# Designing an antibody against a PemK/MazF toxin

The target is a type II toxin-antitoxin system PemK/MazF family toxin from an unclassified Sphingomonas.

Target sequence: MIVVGVSKRAAAQKPRPFLVVQSDVFSDHATISLCPLTSVMSDTNLFRVSLEASPETGLDRDSEIQVDKLETLDRNEIVKIIGTIPITTMTRVDDALRRWLEL

Starting antibody Fv, numbered sequentially along each chain: VH: EVQLVESGGGLVQPGRSLRLSCTTSGFEFSDYHMSWFRQAPGKGLEWVGFIRTKSQSSTAEYAAFVKGRFTISRDDSRSIAYLQMTSLKPEDTAVYYCSRREIYFHYYMYWGQGTLVTVSS VL: DILMTQTPLSLSVTPGQPASISCKSSQSLLNKYGNTMLYWYLQKPGQSPQLLIYEASNRASGVPERFSGSGSGTDFTLKIRRVEAEDVGVYYCMQQLQFPLTFGQGTKVEIK

In silico complex, binder last:
């Protein structure tokens, strides 16, 4: 699930896209674990996963999921759900998370 | 400052062609989908069509009344969107507006001032 | 196509009094993520349209607090708590659930 969030702690407080990576089993928690998205492409980062812009993702620009920047937002910092990612992309995110966390 | 300026309107005879331009500045044009809207004199707003970003292959959507007569295109290197109109009819007489679709929220906040197209004998 | 029906089509209001505009859609405007794809615009005389309300109830940046939107499904309302002279113009609802994007007929608001 791709959401737009605004961190109250960030200096700019600009809306940013995130991929929710928290299990649905824990959906009633006060905080949400997510990976930020960026449109600034990287050639060499093993912990970036490419994601195409599409109506399904809700993205207007092609992006990368920054798995190595896993973070937590409060539920009230989530503004809206804008889309979803393909299952194949989520599989790559899962693999990148396992590598990042040595699981 | 975000700016959108429509141009190319004027008086044309039925059956003729006209190309409208939406010249933009103050933002990265290639990041935004664009819509064209129109408003006949004394009438309501009407959506004309929509063109996606290059990341989404610059595909376009059109209102039914277009019926293949209009084509929306974009030139990202010049930050310009176009509305090519052909086989113009008197009912195409309107002020034509362009607006960018905002990133993430997808609403239309910034509009040009419009350009008048009059189709008359 | 989603038909959008506004009532009333014209409204005369004494300054400082409330105004209410109804918009009905021919089908639900709720998308699969729970967002209601209903938008309100104001076109002041001689001006381009300006966004007032997005997703049924959220004020766009710079829009005065006297404007509020409500509703869900197919029935929506724009309210102006105390109409001011600068609020004169034509109000449009628009849906963005699916192409083609469609507008209501407009509601002309005038000062008595």
């Amino acid at each position: 699930m791709i959401v737009v969030g605004v961190s109250k702690r960030a200096a700019a407080q600009k809306p940013r896209p995130f991929l929710v990576v928290q299990s649905d089993v824990f959906s009633d928690h006060a905080t949400i674990s997510l990976c930020p998205l960026t449109s600034v492409m990287s050639d060499t980062n093993l912990f970036r996963v490419s994601l195409e812009a599409s109506p399904e993702t809700g993205l207007d620009r092609d992006s990368e999921i920054q798995v190595d920047k896993l973070e937590t937002l409060d539920r009230n910092e989530i503004v809206k759900i804008i889309g979803t990612i393909p299952i194949t992309t989520m599989t790559r995110v899962d693999d990148a998370l396992r590598r990042w966390l040595e699981l | 400052e975000v700016q959108l300026v429509e141009s190319g309107g004027g008086l044309v005879q039925p059956g003729r062609s006209l190309r409208l331009s939406c010249t933009t500045s103050g933002f990265e044009f290639s990041d935004y989908h664009m819509s064209w809207f129109r408003q006949a004199p004394g009438k309501g707003l009407e959506w004309v069509g929509f063109i996606r970003t290059k990341s989404q292959s610059s595909t376009a959507e059109y209102a039914a009344f277009v019926k293949g007569r209009f084509t929306i295109s974009r030139d990202d290197s010049r930050s310009i969107a176009y509305l090519q109109m052909t086989s113009l009819k008197p009912e195409d007489t309107a002020v034509y507006y362009c607006s960018r679709r905002e990133i993430y929220f997808h609403y239309y906040m910034y509009w040009g001032q419009g350009t008048l197209v009059t189709v008359s004998s | 196509d989603i038909l959008m029906t506004q009532t009333p089509l014209s409204l005369s209001v004494t300054p400082g009094q409330p105004a209410s505009i109804s918009c009905k859609s021919s089908q639900s405007l709720l998308n699969k993520y729970g967002n209601t794809m209903l938008y309100w615009y104001l076109q002041k005389p001689g001006q381009s349209p300006q966004l007032l309300i997005y997703e049924a109830s959220n004020r766009a940046s710079g829009v005065p607090e006297r404007f509020s939107g409500s509703g869900s499904g197919t029935d929506f309302t724009l309210k102006i708590r105390r109409v001011e002279a600068e609020d004169v113009g034509v109000y449009y609802c628009m849906q963005q659930l699916q192409f083609p994007l469609t507008f209501g007929q407009g509601t002309k608001v005038e000062i008595k």

The structures and binding effects described here all come from computation, not from measurement.

Trial 1. The replacements are heavy D31G, S55W, Q56T and Y104D. D31, in CDR-H1, forms a salt bridge with target R61. In CDR-H2, S55 grazes the target loop around D60, while Q56 rests on target A53 and S54. Y104, in CDR-H3, lies against target V4 and P17. Together the changes are predicted to hurt binding badly. No reliable pose emerges, though losing both a charge pair and an aromatic contact is a plausible cause.

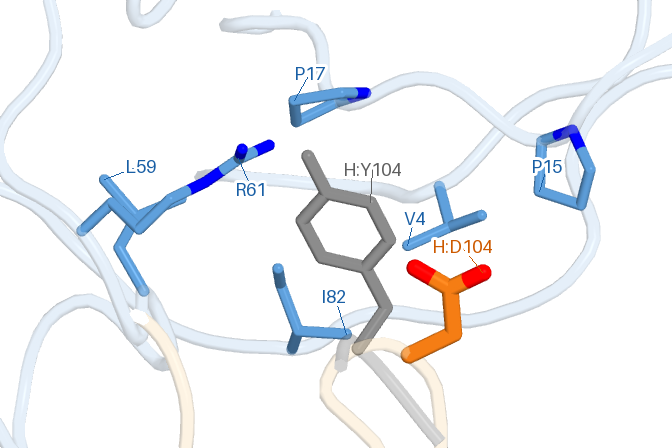
Heavy Y104D overlaid on the parent's pose near target V4, P17 and I82, with the old side chain gray, the new one orange and target residues blue. These views use one predicted model apiece and draw its polar contacts as dashes; only those that persist from model to model count as bonds in the text.

Trial 2. The binder is altered by heavy D31V and H106F and light M37Y and Q96A. Heavy D31 pairs with target R61, and H106, in CDR-H3, hydrogen-bonds to target D60. The light residues, in CDR-L1 and CDR-L3, make no lasting contact. The predicted grip is loosened, and the pose is uncertain. Valine and phenylalanine cannot supply the old polar interactions, but the light replacements could also be responsible.

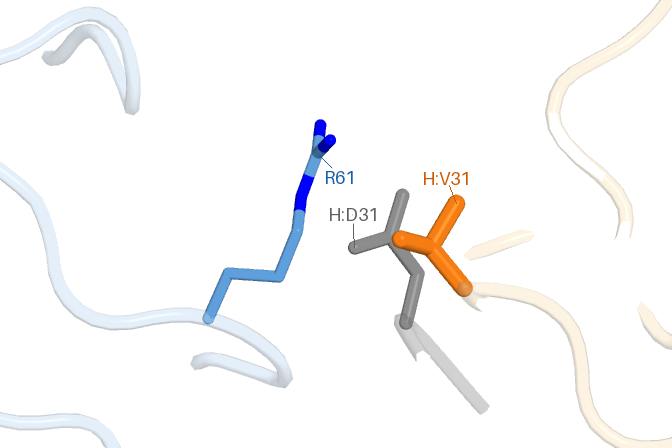
Heavy D31V beside target R61.

Trial 3. Heavy S55D and I103E put acids in place of two residues that only brush target D60 and R61, from CDR-H2 and CDR-H3 respectively. The variant's modelled grip tightens, and it becomes the parent, meaning the best design so far and the base for further replacements. D55 settles against target R61 and D62 and hydrogen-bonds to the D62 backbone, despite the two acids' proximity. E103 hardly reaches target D60. The new contacts point to D55, although the replacements are not tested apart.

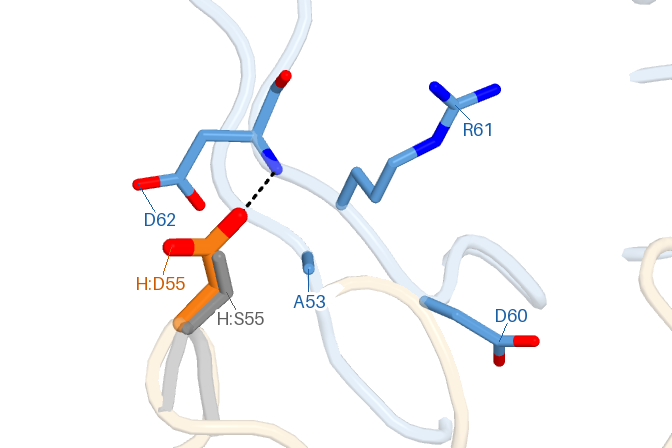
Heavy S55D with target A53, D60, R61 and D62.

Trial 4. This trial combines heavy D55N, E102T, F105N and H106N. D55 leans on target R61 and D62. In CDR-H3, E102 skims target D60, H106 bonds to it, and F105 covers target V79 and K80. The likely effect is that binding gets much weaker. The model finds no dependable pose. Small, polar asparagine seems a poor substitute for phenylalanine on a valine and a lysine's hydrocarbon stem, but that is only one candidate explanation.

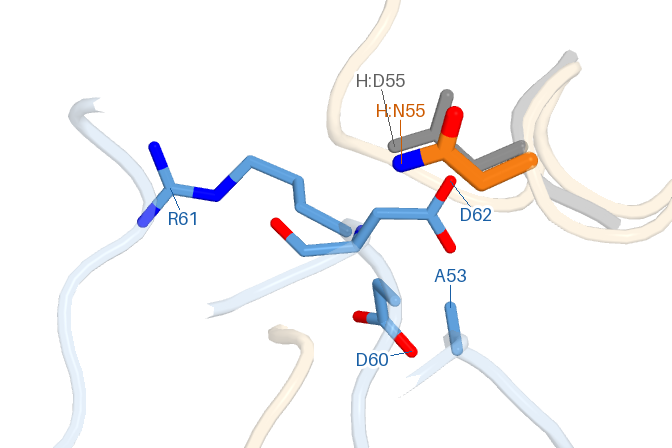
Heavy D55N overlaid on the parent's pose near target D60, R61 and D62.

Trial 5. Heavy E103Y replaces a residue at the fringe of target D60, and light Y33R replaces a CDR-L1 ring lying across target I81, G83 and T84. The pair is predicted to hurt binding severely, leaving no trustworthy pose. A flexible, charged arginine may suit this uncharged patch less well than a flat ring, though the added bulk at heavy 103 could matter too.

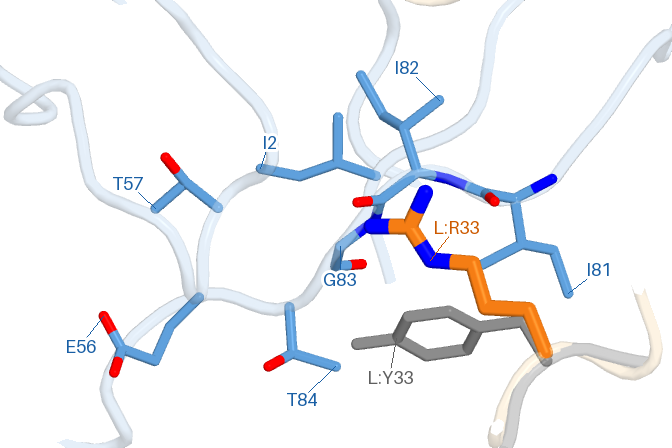
Light Y33R overlaid on the parent's pose near target I81, I82, G83 and T84.

Trial 6. The binder takes on heavy T53S, E102G and E103L with light Y33A. Heavy T53, in CDR-H2, hydrogen-bonds to the backbone of target D60, which the two glutamates only graze. Light Y33 covers target I81, G83 and T84. The computed grip is greatly loosened, and again the pose is unresolved. Removal of the light Y33 ring is shared with trial 5, which suggests it matters, but both trials also change heavy 103.

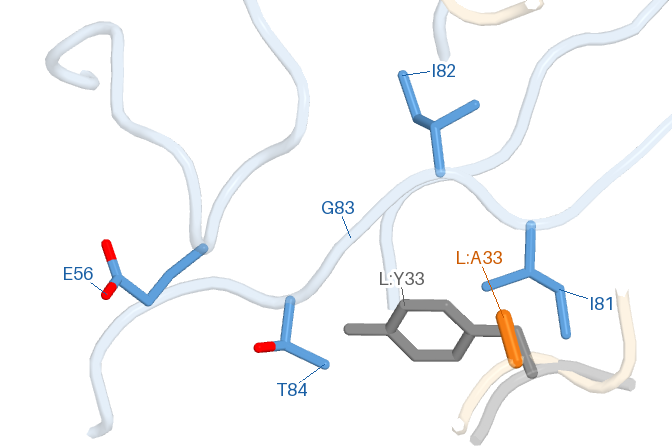
Light Y33A overlaid on the parent's pose near target I81, I82, G83 and T84.

Trial 7. Heavy Y107S shrinks a CDR-H3 residue that has no consistent contact with the target. The variant's predicted grip tightens, making it the new parent. Serine stays off the target too, but heavy Y104 gains a backbone hydrogen bond to target K80, and light N35 now nestles against that lysine. Heavy H106 gives up its bond to target D60. The benefit appears indirect, perhaps because a smaller side chain lets the loop settle differently.

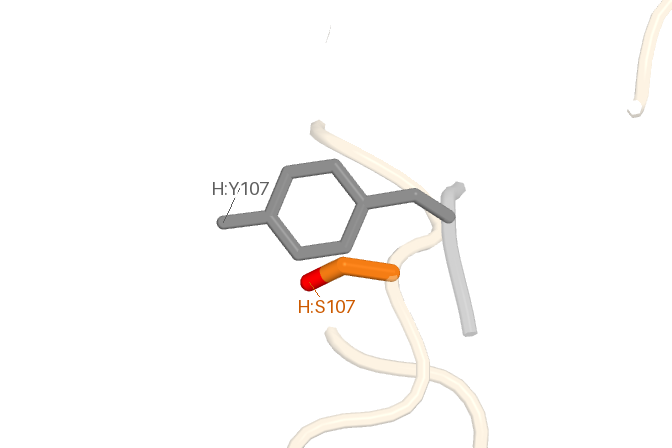
Heavy Y107S, with no target residue near enough to show.

Trial 8. The replacements are heavy H33Y, T53V, D55N and F105Y. H33, in CDR-H1, and T53 both hydrogen-bond to target D60. D55 sits against target R61 and D62, and F105 against target P15, V79 and K80. The expected effect is that binding gets weaker. Heavy Y33 bonds to the target D60 backbone, while V53, lacking a hydroxyl, loses that link and touches target R61. N55 keeps the aspartate's contacts, and Y105 leaves target P15. Heavy Q56 also trades its bond to target L59 for one to D62. These shifts may add up to a poorer fit, even with the repulsion at heavy 55 removed.

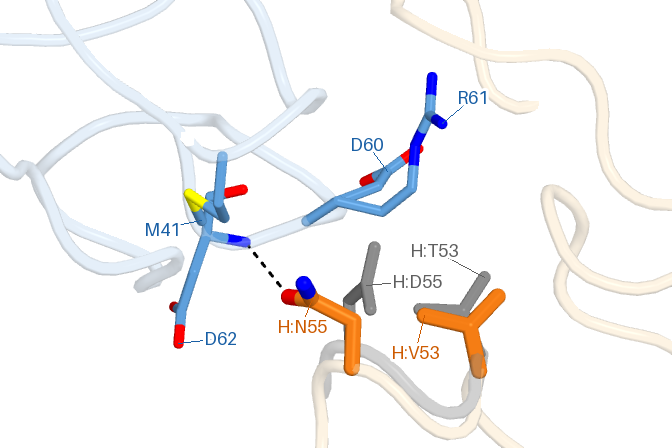
Heavy D55N and T53V near target D60, R61 and D62, with the parent overlaid on the new pose.

Trial 9. Heavy R101E reverses the charge of a CDR-H3 residue that forms a salt bridge with target D60, and heavy S107Y restores tyrosine at a position away from the target. The combination is predicted to hurt binding sharply. E101 now puts an acid beside target D60, while heavy Y104 slips off target I82 and light N35 off target K80. Turning attraction into repulsion is the likeliest cause, and undoing trial 7 probably adds to it.

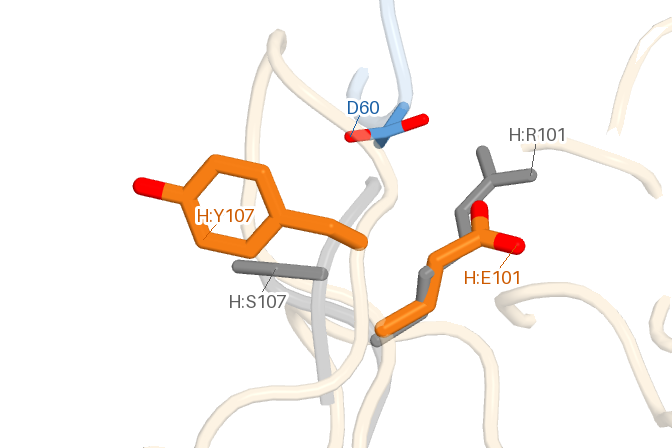
Heavy R101E and S107Y, shown with target D60.

Trial 10. The binder is altered by heavy Q56Y and E103T and light L30V and M37L. Heavy Q56 rests on target A53 and S54 and bonds to the L59 backbone, and heavy E103 by now pairs with target R61. Both light positions lie in CDR-L1, without steady target contact. The modelled grip is tightened, and all four replacements pass into the parent. Y56 keeps the glutamine's contacts, spreads onto target P55 and D60, and adds a hydrogen bond to the target S54 backbone. T103 gives up the salt bridge, but heavy S30 and T53 now engage target R61. A broad ring that also hydrogen-bonds plausibly suits this loop, though its contribution is not isolated.

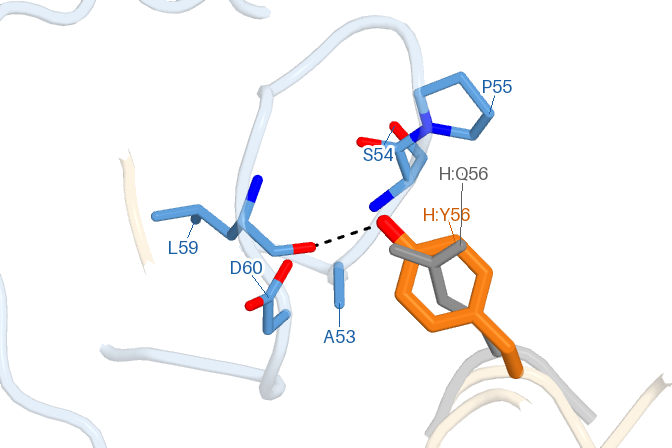
Heavy Q56Y with target A53, S54, P55, L59 and D60.

Trial 11. Heavy T53W enlarges a residue that bonds to the target D60 backbone and touches target R61. The variant's predicted grip loosens drastically. Tryptophan retains both interactions and presses on D60 as well, but heavy H33 loses its hold on D60, and heavy S30 its backbone bond to R61. The large ring seems to crowd out its neighbours, costing more than it brings.

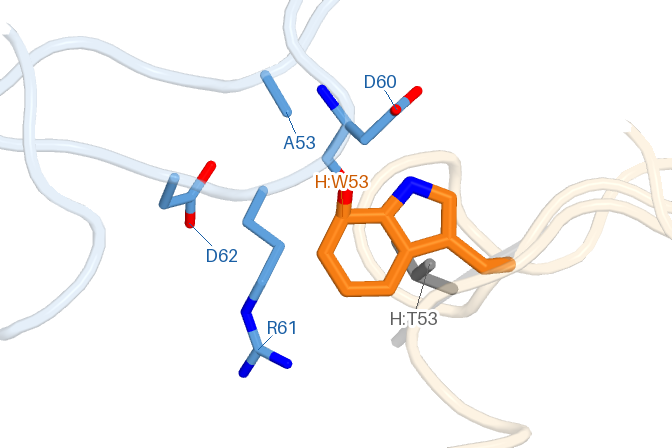
Heavy T53W with target A53, D60, R61 and D62.

Trial 12. Heavy D55S, Y56Q, T103I and S107Y return the heavy chain to its starting sequence. In the parent, D55 has acquired a salt bridge with target R61, Y56 covers target A53, S54, P55 and D60, T103 brushes D60, and S107 stays clear. The likely effect is that binding gets far weaker. S55 only skims the target loop, Q56 covers less of it, and Y107 remains out of contact. I103 touches target R61, and heavy Y104 and H106 form new hydrogen bonds, evidently without compensating. The accumulated heavy replacements therefore appear valuable as a group.

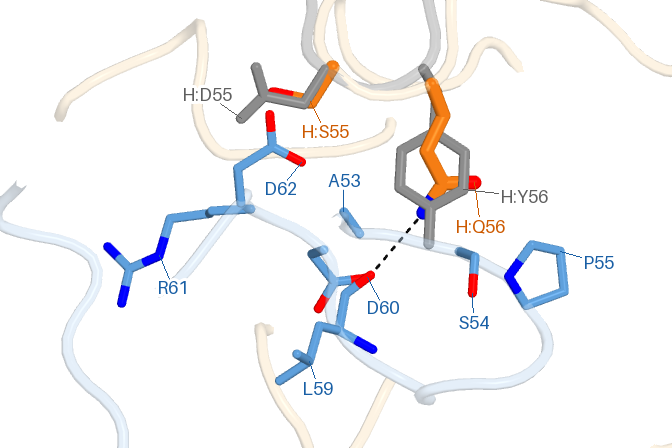
Heavy Y56Q and D55S with target A53, S54, P55 and L59 through D62.

Trial 13. Heavy R101H puts histidine in place of the arginine paired with target D60. The change is predicted to hurt binding greatly. Histidine makes no stable target contact, and a new salt bridge from light K32 to target E56 does not make up for it. Being shorter and mostly neutral, histidine probably lacks both the reach and the charge needed here, which agrees with trial 9.

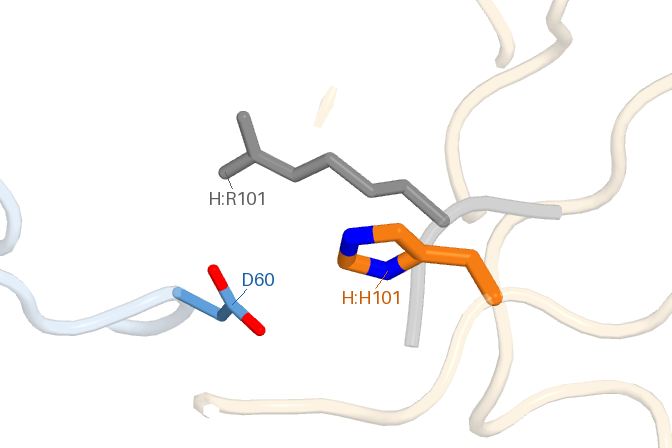
Heavy R101H beside target D60.

Trial 14. The binder receives heavy H33S and T103E. H33 lies against target D60 and hydrogen-bonds to it, while T103 just skirts it. The expected grip is loosened. S33 falls out of contact, and although E103 forms a salt bridge with target R61, heavy S30 and T53 lose their links to that loop. Heavy Y104 and H106 pick up bonds to target D60. Serine may be too short to stand in for histidine, or the glutamate may draw R61 away from other partners.

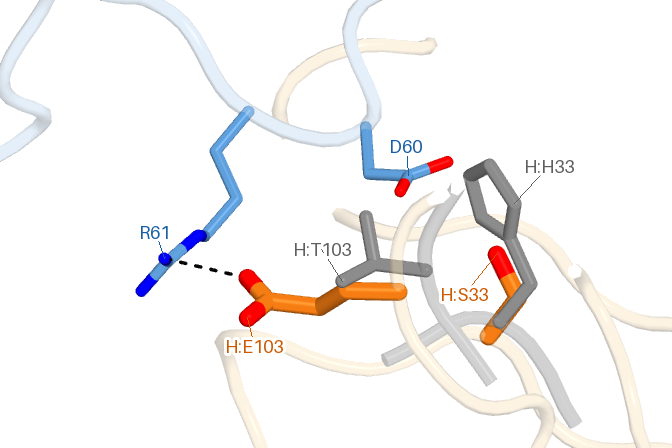
Heavy T103E and H33S with target D60 and R61.

Trial 15. The replacements are heavy S30F and Y56V. S30, in CDR-H1, bonds through its backbone to target R61, and Y56 lies along the target loop, bonding to the S54 and L59 backbones. The variant's computed grip loosens dramatically. F30 only grazes target R61, and V56 has little more than glancing contact with the loop. Valine has neither tyrosine's breadth nor its hydroxyl, a likely cause, though F30 may share the blame.

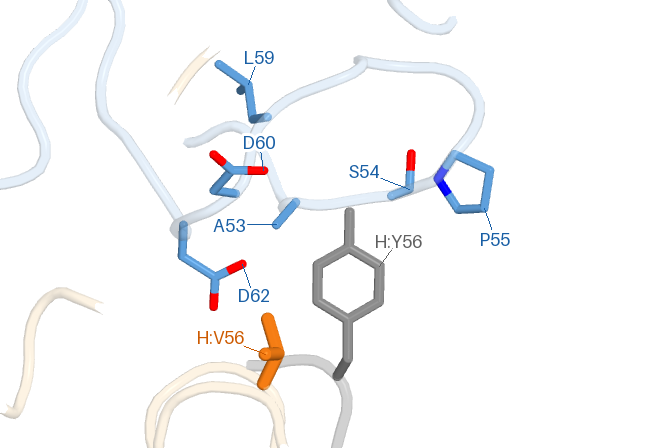
Heavy Y56V near target A53, S54, P55, L59 and D60.

The best design overall comes from trial 10. It carries heavy S55D, Q56Y, I103T and Y107S with light L30V and M37L, and is predicted to bind far better than the start, with a confidently modelled interface.

Final sequence: VH: EVQLVESGGGLVQPGRSLRLSCTTSGFEFSDYHMSWFRQAPGKGLEWVGFIRTKDYSSTAEYAAFVKGRFTISRDDSRSIAYLQMTSLKPEDTAVYYCSRRETYFHSYMYWGQGTLVTVSS VL: DILMTQTPLSLSVTPGQPASISCKSSQSLVNKYGNTLLYWYLQKPGQSPQLLIYEASNRASGVPERFSGSGSGTDFTLKIRRVEAEDVGVYYCMQQLQFPLTFGQGTKVEIK

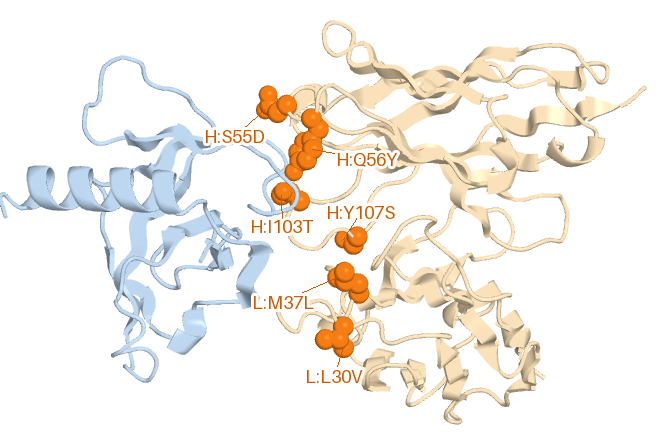
The final complex, with the target pale blue, the binder pale orange and side chains that differ from the start as orange spheres.

For this target, the predictions favor a binder that surrounds the loop bearing D60 and R61 with complementary groups. Target D60 calls for a long, positive arginine at heavy 101, supported by histidine at heavy 33 and a compact, hydrogen-bonding threonine at heavy 53. Target R61 pairs with aspartates at heavy 31 and 55 and bonds to the backbone of heavy S30. Tyrosine at heavy 56 covers the neighbouring target A53 to P55.

On the target's strands and adjoining loop residues, the favored designs keep aromatic rings: heavy Y104 on target V4, P17 and I82, heavy F105 on target P15, V79 and K80, and light Y33 on target I81 to T84. Light N35 bonds to the target I81 backbone, and light E55 pairs with target K80. Away from the target, serine is preferred to tyrosine at heavy 107.

The clearest things to avoid are tryptophan's bulk at heavy 53 and loss of the arginine at heavy 101. Stripping away the interface rings or heavy D31 also looks unfavorable, though that evidence comes only from combined replacements. An added contact is not expected to help if it displaces those already holding target D60 and R61.